# Side-chain requirements of a nanobody interface with LptC

The surface covered by the binder, a nanobody, consisted of β-strands and adjoining loops of the LPS export ABC transporter periplasmic protein LptC from Chlorobiaceae. All structures and binding outcomes described here were computed rather than measured.

Target sequence: MARVDLTTSGIRHGVVQAAHEAEYRTKNGSEYHLDGGVKLTLFDDNGRATTTITAESAVIHDNQDIEATGSVVVTSTEGTILSTEYVRRSAKDTMIRSDRAVTITMPEEIIRGKGFESDQALKRYRIFRGSGEALIQQ

Starting nanobody: EVQLVESGGGLVQAGGSLRLSCAASGSTFGLHILRWYRQAPGKQRELVASITINGSTYYVDSVKGRFTISRDNAENTLYLQMNSLKPEDTAVYYCWDIDGPRLGKEYWGQGTQVTVSS

Predicted complex (target, then binder):
């Protein structure tokens, strides 16, 4: 089992775990390819876990962007789940995004669309409908 | 695949109580959010209540204070305790689950009839 810690200025923002890991050197450091089932745990600034992402595979780029692919499920501590086939988390703004089909399931509602953008905790998100429209849900 | 089987419906006088059960089997990821829906004759199916794996609940206004949703995670069973039943609660009640990894594929039970006489 492989584990990759994501840190910025000594603060851990995430942990990625997978069955298999391969490291590839780049000009700016390393790129990690993970498969065999991947679990990413994200933390807020107080060190509390806020979000779990599971997928079949992932790539951690040398800028710490993460791409997760295959049966992707994002689960918040508040009970919201987001299902898609692909997601990218940007290290720069901590937002998660996809252009793929998405389902967001909440205790009282289910919303489907194509494309989304969200904070990593699924507290504020936009769901796109493939025509450039946006649906905003809290 | 998830399979959902409801039970506990029946005929009851207004003011009475019933307890519905839903046994879930199949997929290991499912059961993160479980819901009860109902469909009255000639009406669209409507959400009644939901519960997450962590115990957070939601109820539609028409049943708040009268209905209680609960779950037994060890037995993969969902419950709806219905108290102070009214004739307008008459409906077929359905158990519902969603499969996160399968792009939110929804699963429904066969339904159990609840009839509340005045």
């Amino acid at each position: 089992m492989a584990r990759v810690d994501l840190t910025t200025s000594g603060i851990r923002h995430g942990v990625v775990q997978a069955a298999h890991e391969a490291e590839y050197r780049t000009k700016n450091g390393s790129e990690y390819h993970l498969d065999g089932g991947v679990k990413l745990t994200l933390f807020d600034d107080n060190g509390r876990a806020t979000t779990t992402i599971t997928a079949e595979s992932a790539v951690i780029h040398d800028n710490q962007d993460i791409e997760a692919t295959g049966s992707v499920v994002v689960t918040s501590t508040e009970g919201t789940i987001l299902s898609t086939e692909y997601v990218r988390r940007s290290a720069k703004d901590t937002m998660i995004r996809s252009d793929r089909a998405v389902t967001i399931t909440m205790p009282e509602e289910i919303i489907r669309g194509k494309g989304f953008e969200s904070d990593q905790a699924l507290k504020r998100y936009r769901i796109f409908r493939g025509s450039g429209e946006a649906l905003i849900q809290q | 695949e998830v399979q959902l089987v409801e039970s506990g419906g029946g005929l009851v006088q207004a003011g009475g109580s019933l307890r519905l059960s839903c046994a879930a089997s199949g997929s290991t990821f499912g059961l993160h959010i479980l819901r009860w829906y109902r469909q009255a004759p000639g009406k669209q199916r409507e959400l009644v209540a939901s519960i997450t794996i962590n115990g957070s609940t939601y109820y539609v206004d028409s049943v708040k204070g009268r209905f209680t949703i609960s779950r037994d995670n060890a037995e993969n069973t969902l419950y709806l305790q219905m108290n102070s039943l009214k004739p307008e609660d008459t409906a077929v009640y359905y158990c519902w689950d969603i499969d996160g990894p399968r792009l939110g594929k929804e699963y429904w039970g066969q339904g159990t009839q609840v009839t509340v006489s005045s």

Residues are numbered sequentially along each chain, not by an antibody scheme. Each trial mutated the working design, the best binder up to that point, and was compared with it.

## I33P/L103G

On this prediction, I33P/L103G made binding far weaker, leaving no reliable pose. In CDR1, I33 had packed against target I81 and T105. In CDR3, L103 had rested on target T84 and A101 while its backbone hydrogen-bonded to T103 and R112. Proline restricts the backbone and glycine removes the side chain, so either could have been responsible.

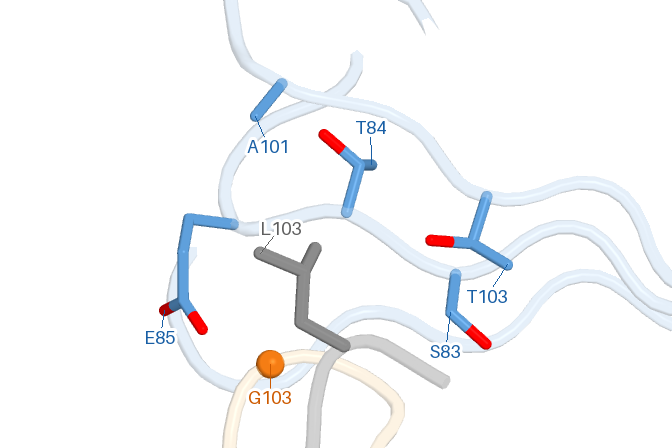
L103G beside target S83, T84, A101 and T103, with the old side chain gray, the new one orange and target residues blue. Throughout, dashed lines are the polar contacts of just the one model drawn; the text counts only contacts that most of the models share.

## F29K/R35S

The computed effect of F29K/R35S was strongly unfavorable, and the binder's position became uncertain. In CDR1, F29 had made no consistent contact, whereas R35 had hydrogen-bonded to the backbone of target M106 and E109. Serine was probably too short to do the same.

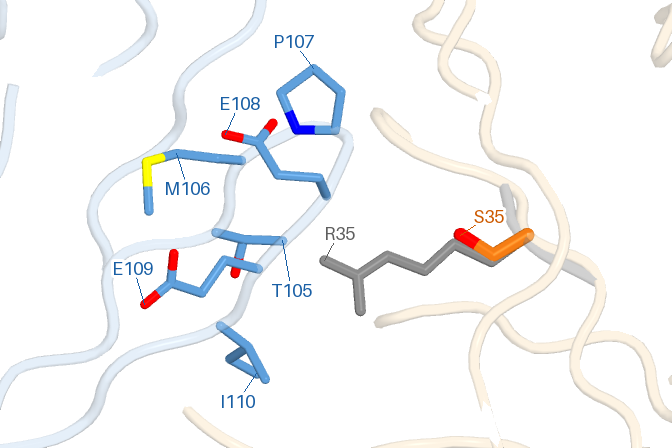
R35S, overlaid on the earlier pose, near target M106 to E109.

## F29L/I98T/L103Y

When F29L/I98T/L103Y was put into the binder, predicted affinity fell sharply and no dependable complex emerged. Threonine introduced polarity where I98 of CDR3 had packed on target T105 and I110, and tyrosine added bulk where L103 had met target T84 and A101. F29L altered no steady contact.

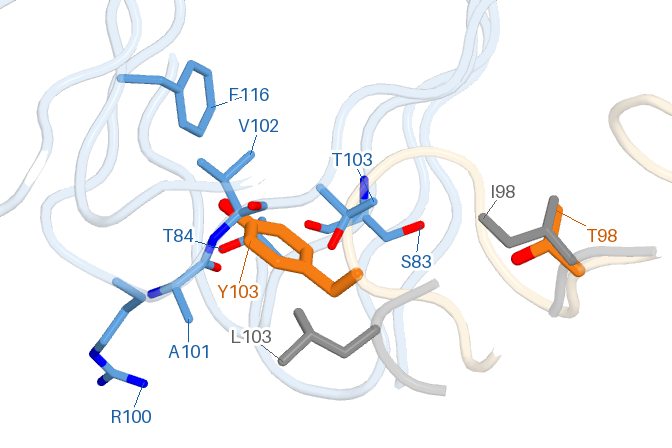
L103Y and I98T, overlaid on the earlier pose, with target T84, A101 and T103.

## Y58K/P101R/L103F

Once Y58K/P101R/L103F was introduced, the modelled interaction weakened greatly and lost its defined pose. Y58 of CDR2 had lain against target P107 and E108, and P101 of CDR3 against target V73, with a backbone hydrogen bond to S71. Flexible, charged chains may have replaced these rings poorly, although the enlargement of L103 could also have contributed.

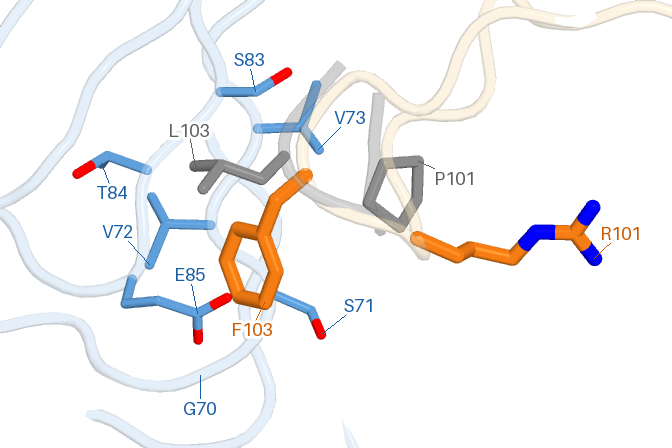
L103F and P101R, overlaid on the earlier pose, with target S71, V73, S83 and T84.

## R35K/S50Q/L103Y

R35K/S50Q/L103Y was predicted to make binding much weaker, with no credible pose. S50 of CDR2 had packed on target P107 and hydrogen-bonded to its backbone, at a distance perhaps too short for glutamine. Lysine preserved the charge of R35, while tyrosine again enlarged L103. Their effects could not be separated.

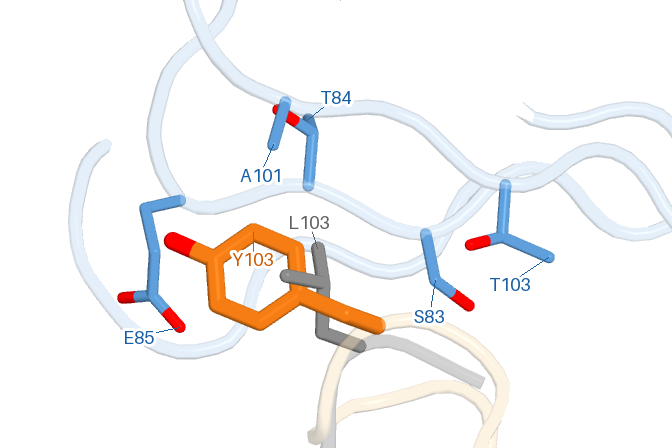
L103Y beside target S83, T84, A101 and T103.

## R35Q/P101T/L103G

For R35Q/P101T/L103G, the predicted effect was highly unfavorable, and docking was unresolved. Glutamine removed charge and reach beside the backbone of target M106 and E109. The other mutations removed the proline ring from target V73 and the leucine from T84 and A101, plausibly loosening CDR3.

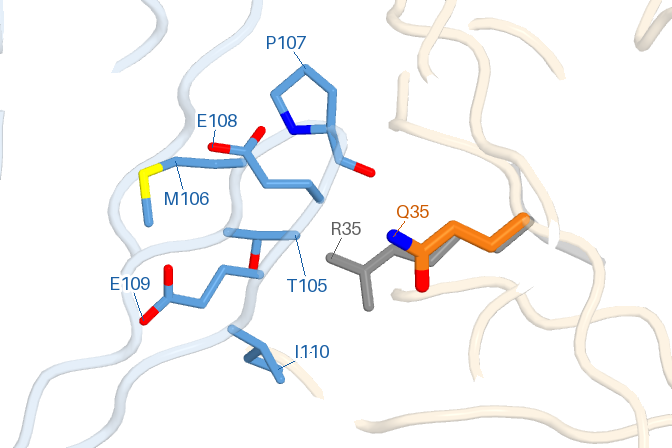
R35Q, overlaid on the earlier pose, near target M106 to E109.

## P101L/L103G

With P101L/L103G in the binder, computed affinity dropped steeply and the pose became unreliable. Leucine kept a hydrophobic group available for target V73, but losing proline while gaining glycine may have left CDR3 too flexible to hold its backbone bonds to target S71, T103 and R112.

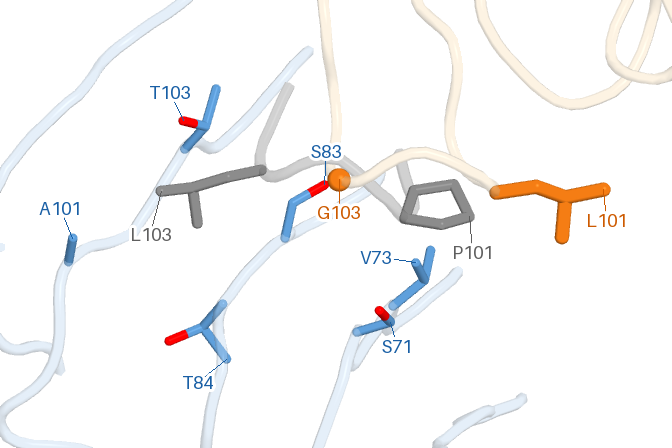
L103G and P101L, overlaid on the earlier pose, with target V73, T84 and A101.

## I33M

After I33M was introduced, the predicted interaction strengthened. Methionine retained the packing of isoleucine on target I81 and T105 and additionally reached M106 and P107. Its longer, unbranched chain apparently fitted the space between strand and loop better. I33M was carried into the working design.

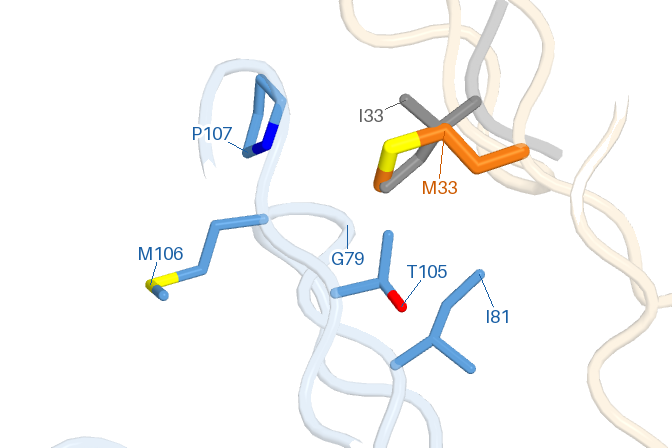
I33M among target I81, T105, M106 and P107.

## F29L/T52F/P101A

The prediction for F29L/T52F/P101A was far weaker binding, without a trustworthy pose. T52 of CDR2 had touched target G79, and P101 had packed on target V73. Alanine may have relaxed CDR3, while F29, though lacking steady contacts, may have supported the shape of CDR1. The cause remained unassigned.

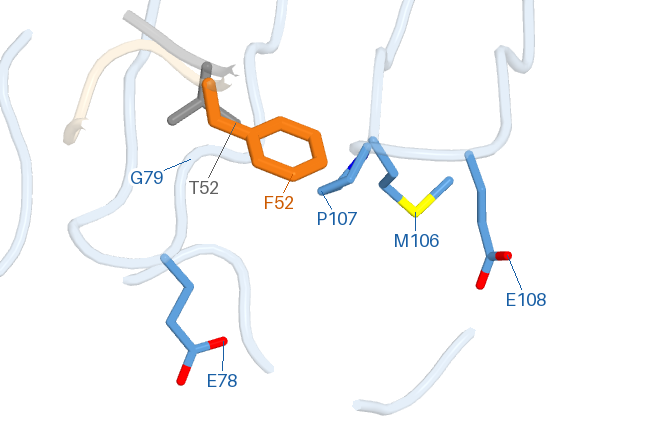
T52F, overlaid on the earlier pose, near target E78, G79 and P107.

## L31P/T52F/G100A

The modelled effect of L31P/T52F/G100A was favorable for binding. F52 extended the contact with target G79 to T75 and I81, consistent with a ring lying over the space that a target glycine leaves open. In CDR3, A100 kept the backbone bond to target S83 and added packing on V73.

In CDR1, L31 had only grazed target T54, V73 and I81, and P31 made no steady contact. Binder P101 lost its bond to target S71. All three mutations were retained, and none could be credited alone.

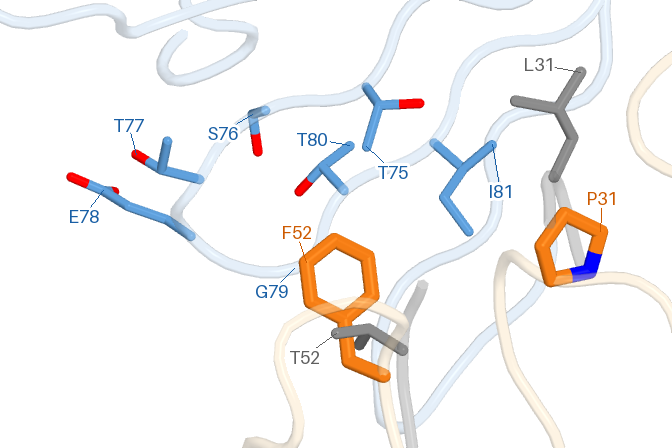
T52F and L31P with target T75, G79 and I81.

## R35K/I98V

When R35K/I98V was placed in the binder, predicted affinity rose. K35 hydrogen-bonded to the backbone of target M106 and P107, instead of M106 and E109, and also packed on P107. V98 only brushed target T105, against which I98 had packed.

Elsewhere, binder W96 gained contact with target I110 and L103 with target S83, while binder M33 lost target T105. The shorter side chains may have let the interface resettle. Both mutations joined the working design.

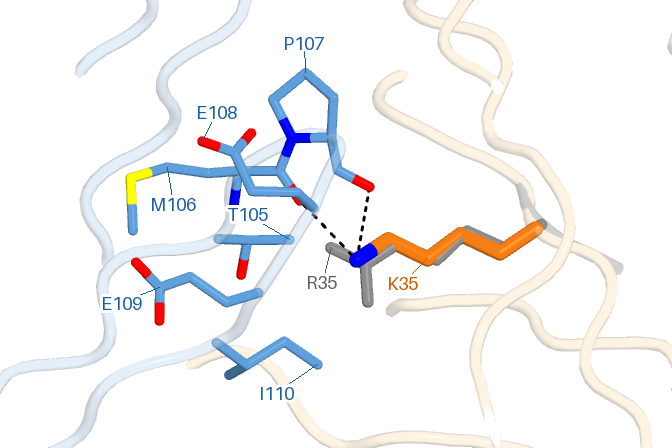
R35K beside target M106, P107 and E109.

## E106F

Once E106F was introduced, the computed interaction weakened drastically, and no convincing pose remained. E106 of CDR3 had packed on target I110 and formed a salt bridge with R112. Phenylalanine could supply hydrophobic surface but no charge, suggesting that the ion pair mattered.

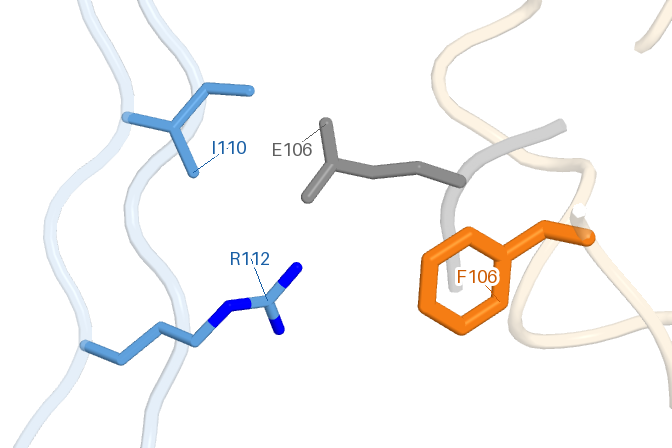
E106F, overlaid on the earlier pose, with target I110 and R112.

## A100K/G104F

According to the prediction, A100K/G104F made binding far weaker and left the pose undetermined. A100 had packed on target V73, and the backbones of A100 and G104 had bonded to target S83 and R112, respectively. Large side chains probably obstructed this close approach of CDR3.

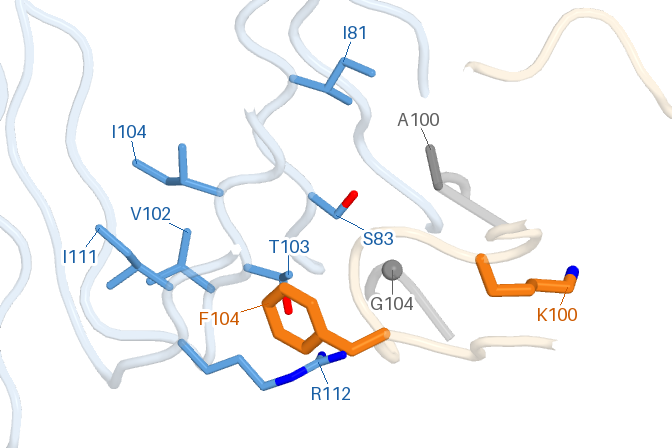
G104F and A100K, overlaid on the earlier pose, with target I81, S83, T103 and R112.

## P101Y

P101Y had an unfavorable predicted effect on binding. Tyrosine still packed on target V73, and the backbone bond to target S71 returned, so the contacts did not explain the decline. Loss of proline's conformational restraint was one possibility.

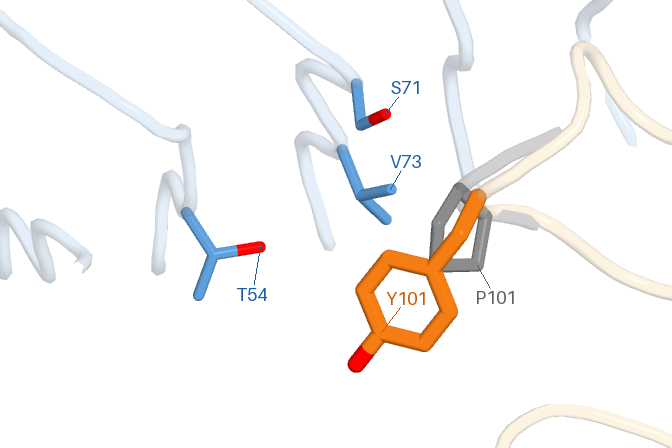
P101Y near target T54, S71 and V73.

## S50G/Y58I/L103I

With S50G/Y58I/L103I in place, modelled affinity fell markedly and the binder could not be placed reliably. The CDR2 mutations removed the hydroxyl and aromatic ring that had met target P107. Isoleucine moved the side-chain branch closer to the backbone where L103 had fitted against target S83, T84, A101 and V102. Either region could have suffered.

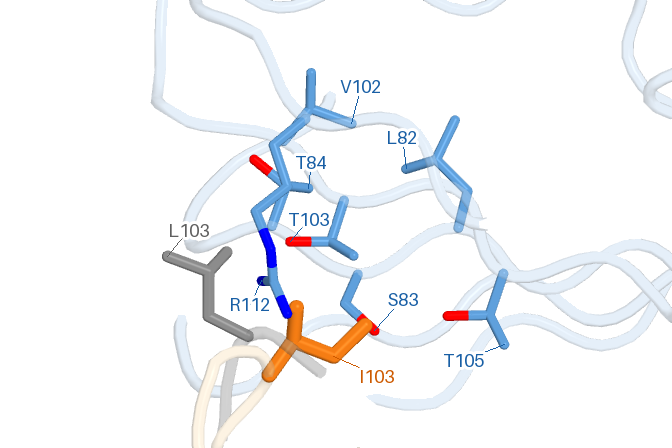
L103I, overlaid on the earlier pose, with target S83, T84, V102 and T103.

## F52S/L103V

Following F52S/L103V, the predicted interaction weakened substantially. S52 kept none of the phenylalanine's packing on target T75, G79 and I81. V103 preserved the backbone bonds and most packing, exchanging target S83 for E85.

Binder H32 also lost target V73, K35 lost its packing on target P107, and M33 traded target I81 for T105. The pattern pointed toward the missing ring, although neither mutation was tested alone.

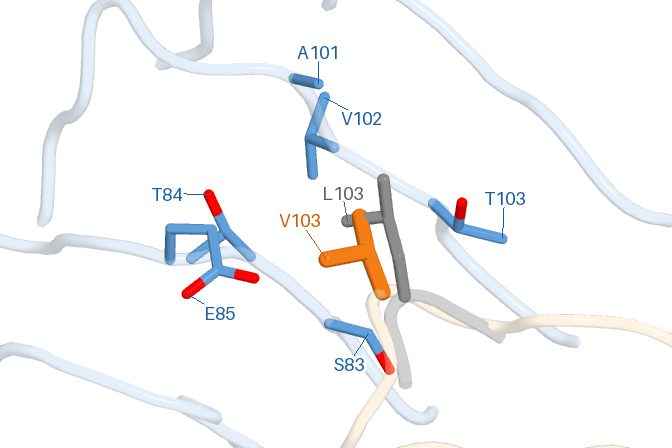
L103V among target T84, E85, A101 and V102.

## A100N

On this prediction, A100N made binding much weaker, with no well-defined complex. The alanine methyl had rested on target V73, beside the backbone bond to S83. A larger, polar amide probably suited this confined, nonpolar site poorly.

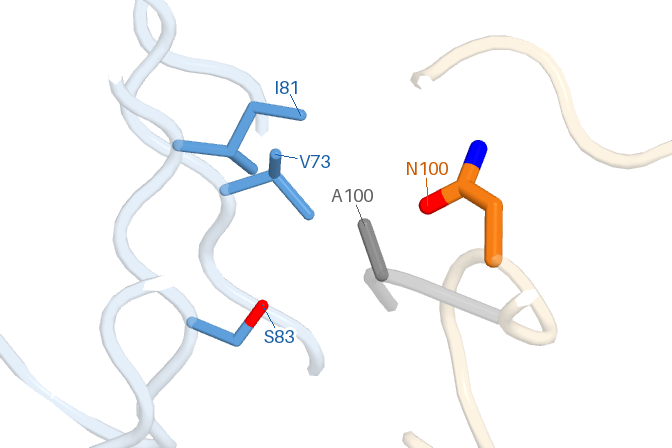
A100N, overlaid on the earlier pose, with target V73, I81 and S83.

## G104P

The computed effect of G104P was severely unfavorable, and the pose was no longer dependable. The G104 backbone had hydrogen-bonded to target R112. Proline lacks an amide hydrogen and cannot adopt many glycine conformations, so it plausibly disrupted this part of CDR3.

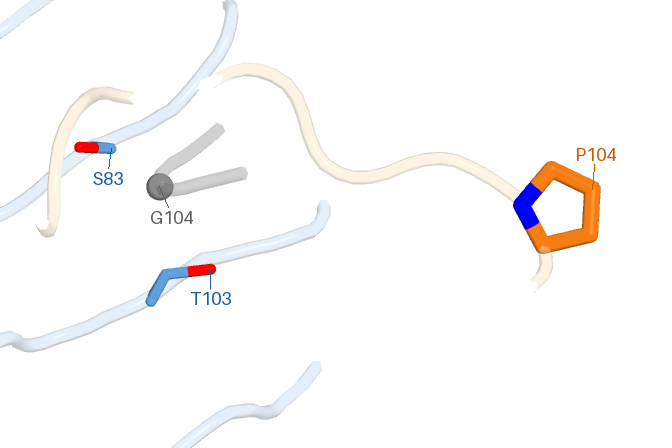
G104P, overlaid on the earlier pose, near target S83 and T103.

## What the predictions favored on LptC

The best design carried L31P/I33M/R35K/T52F/I98V/G100A. It was predicted to bind far better than the starting nanobody, through a confidently modelled interface.

Final sequence: EVQLVESGGGLVQAGGSLRLSCAASGSTFGPHMLKWYRQAPGKQRELVASIFINGSTYYVDSVKGRFTISRDNAENTLYLQMNSLKPEDTAVYYCWDVDAPRLGKEYWGQGTQVTVSS

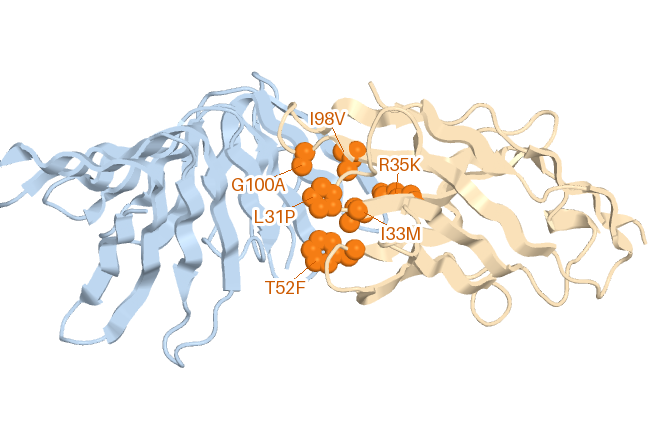
The whole final complex, with the target pale blue, the binder pale orange and side chains differing from the start as orange spheres.

Around the target's M106 to E108 segment, the predictions favored flexible, hydrophobic M33 and a long hydrogen-bond donor at binder position 35, with lysine in the best design. Small, polar S50, aromatic Y58 and framework L47 completed that contact. Across target T75, G79 and I81, the best designs placed an aromatic ring at binder position 52, with binder H32 nearby on target V73 and I81.

Along the strands, the predictions favored a closely fitting CDR3, with small A100 and rigid P101 on target V73, glycine at 104, and acidic E106 opposite target R112. Leucine remained the choice at binder position 103, since every variant replacing it fared far worse, although each carried other mutations. The clearest changes to avoid, each tested alone, were a polar amide at binder position 100, tyrosine at 101, proline at 104 and an aromatic ring in place of the acid at 106.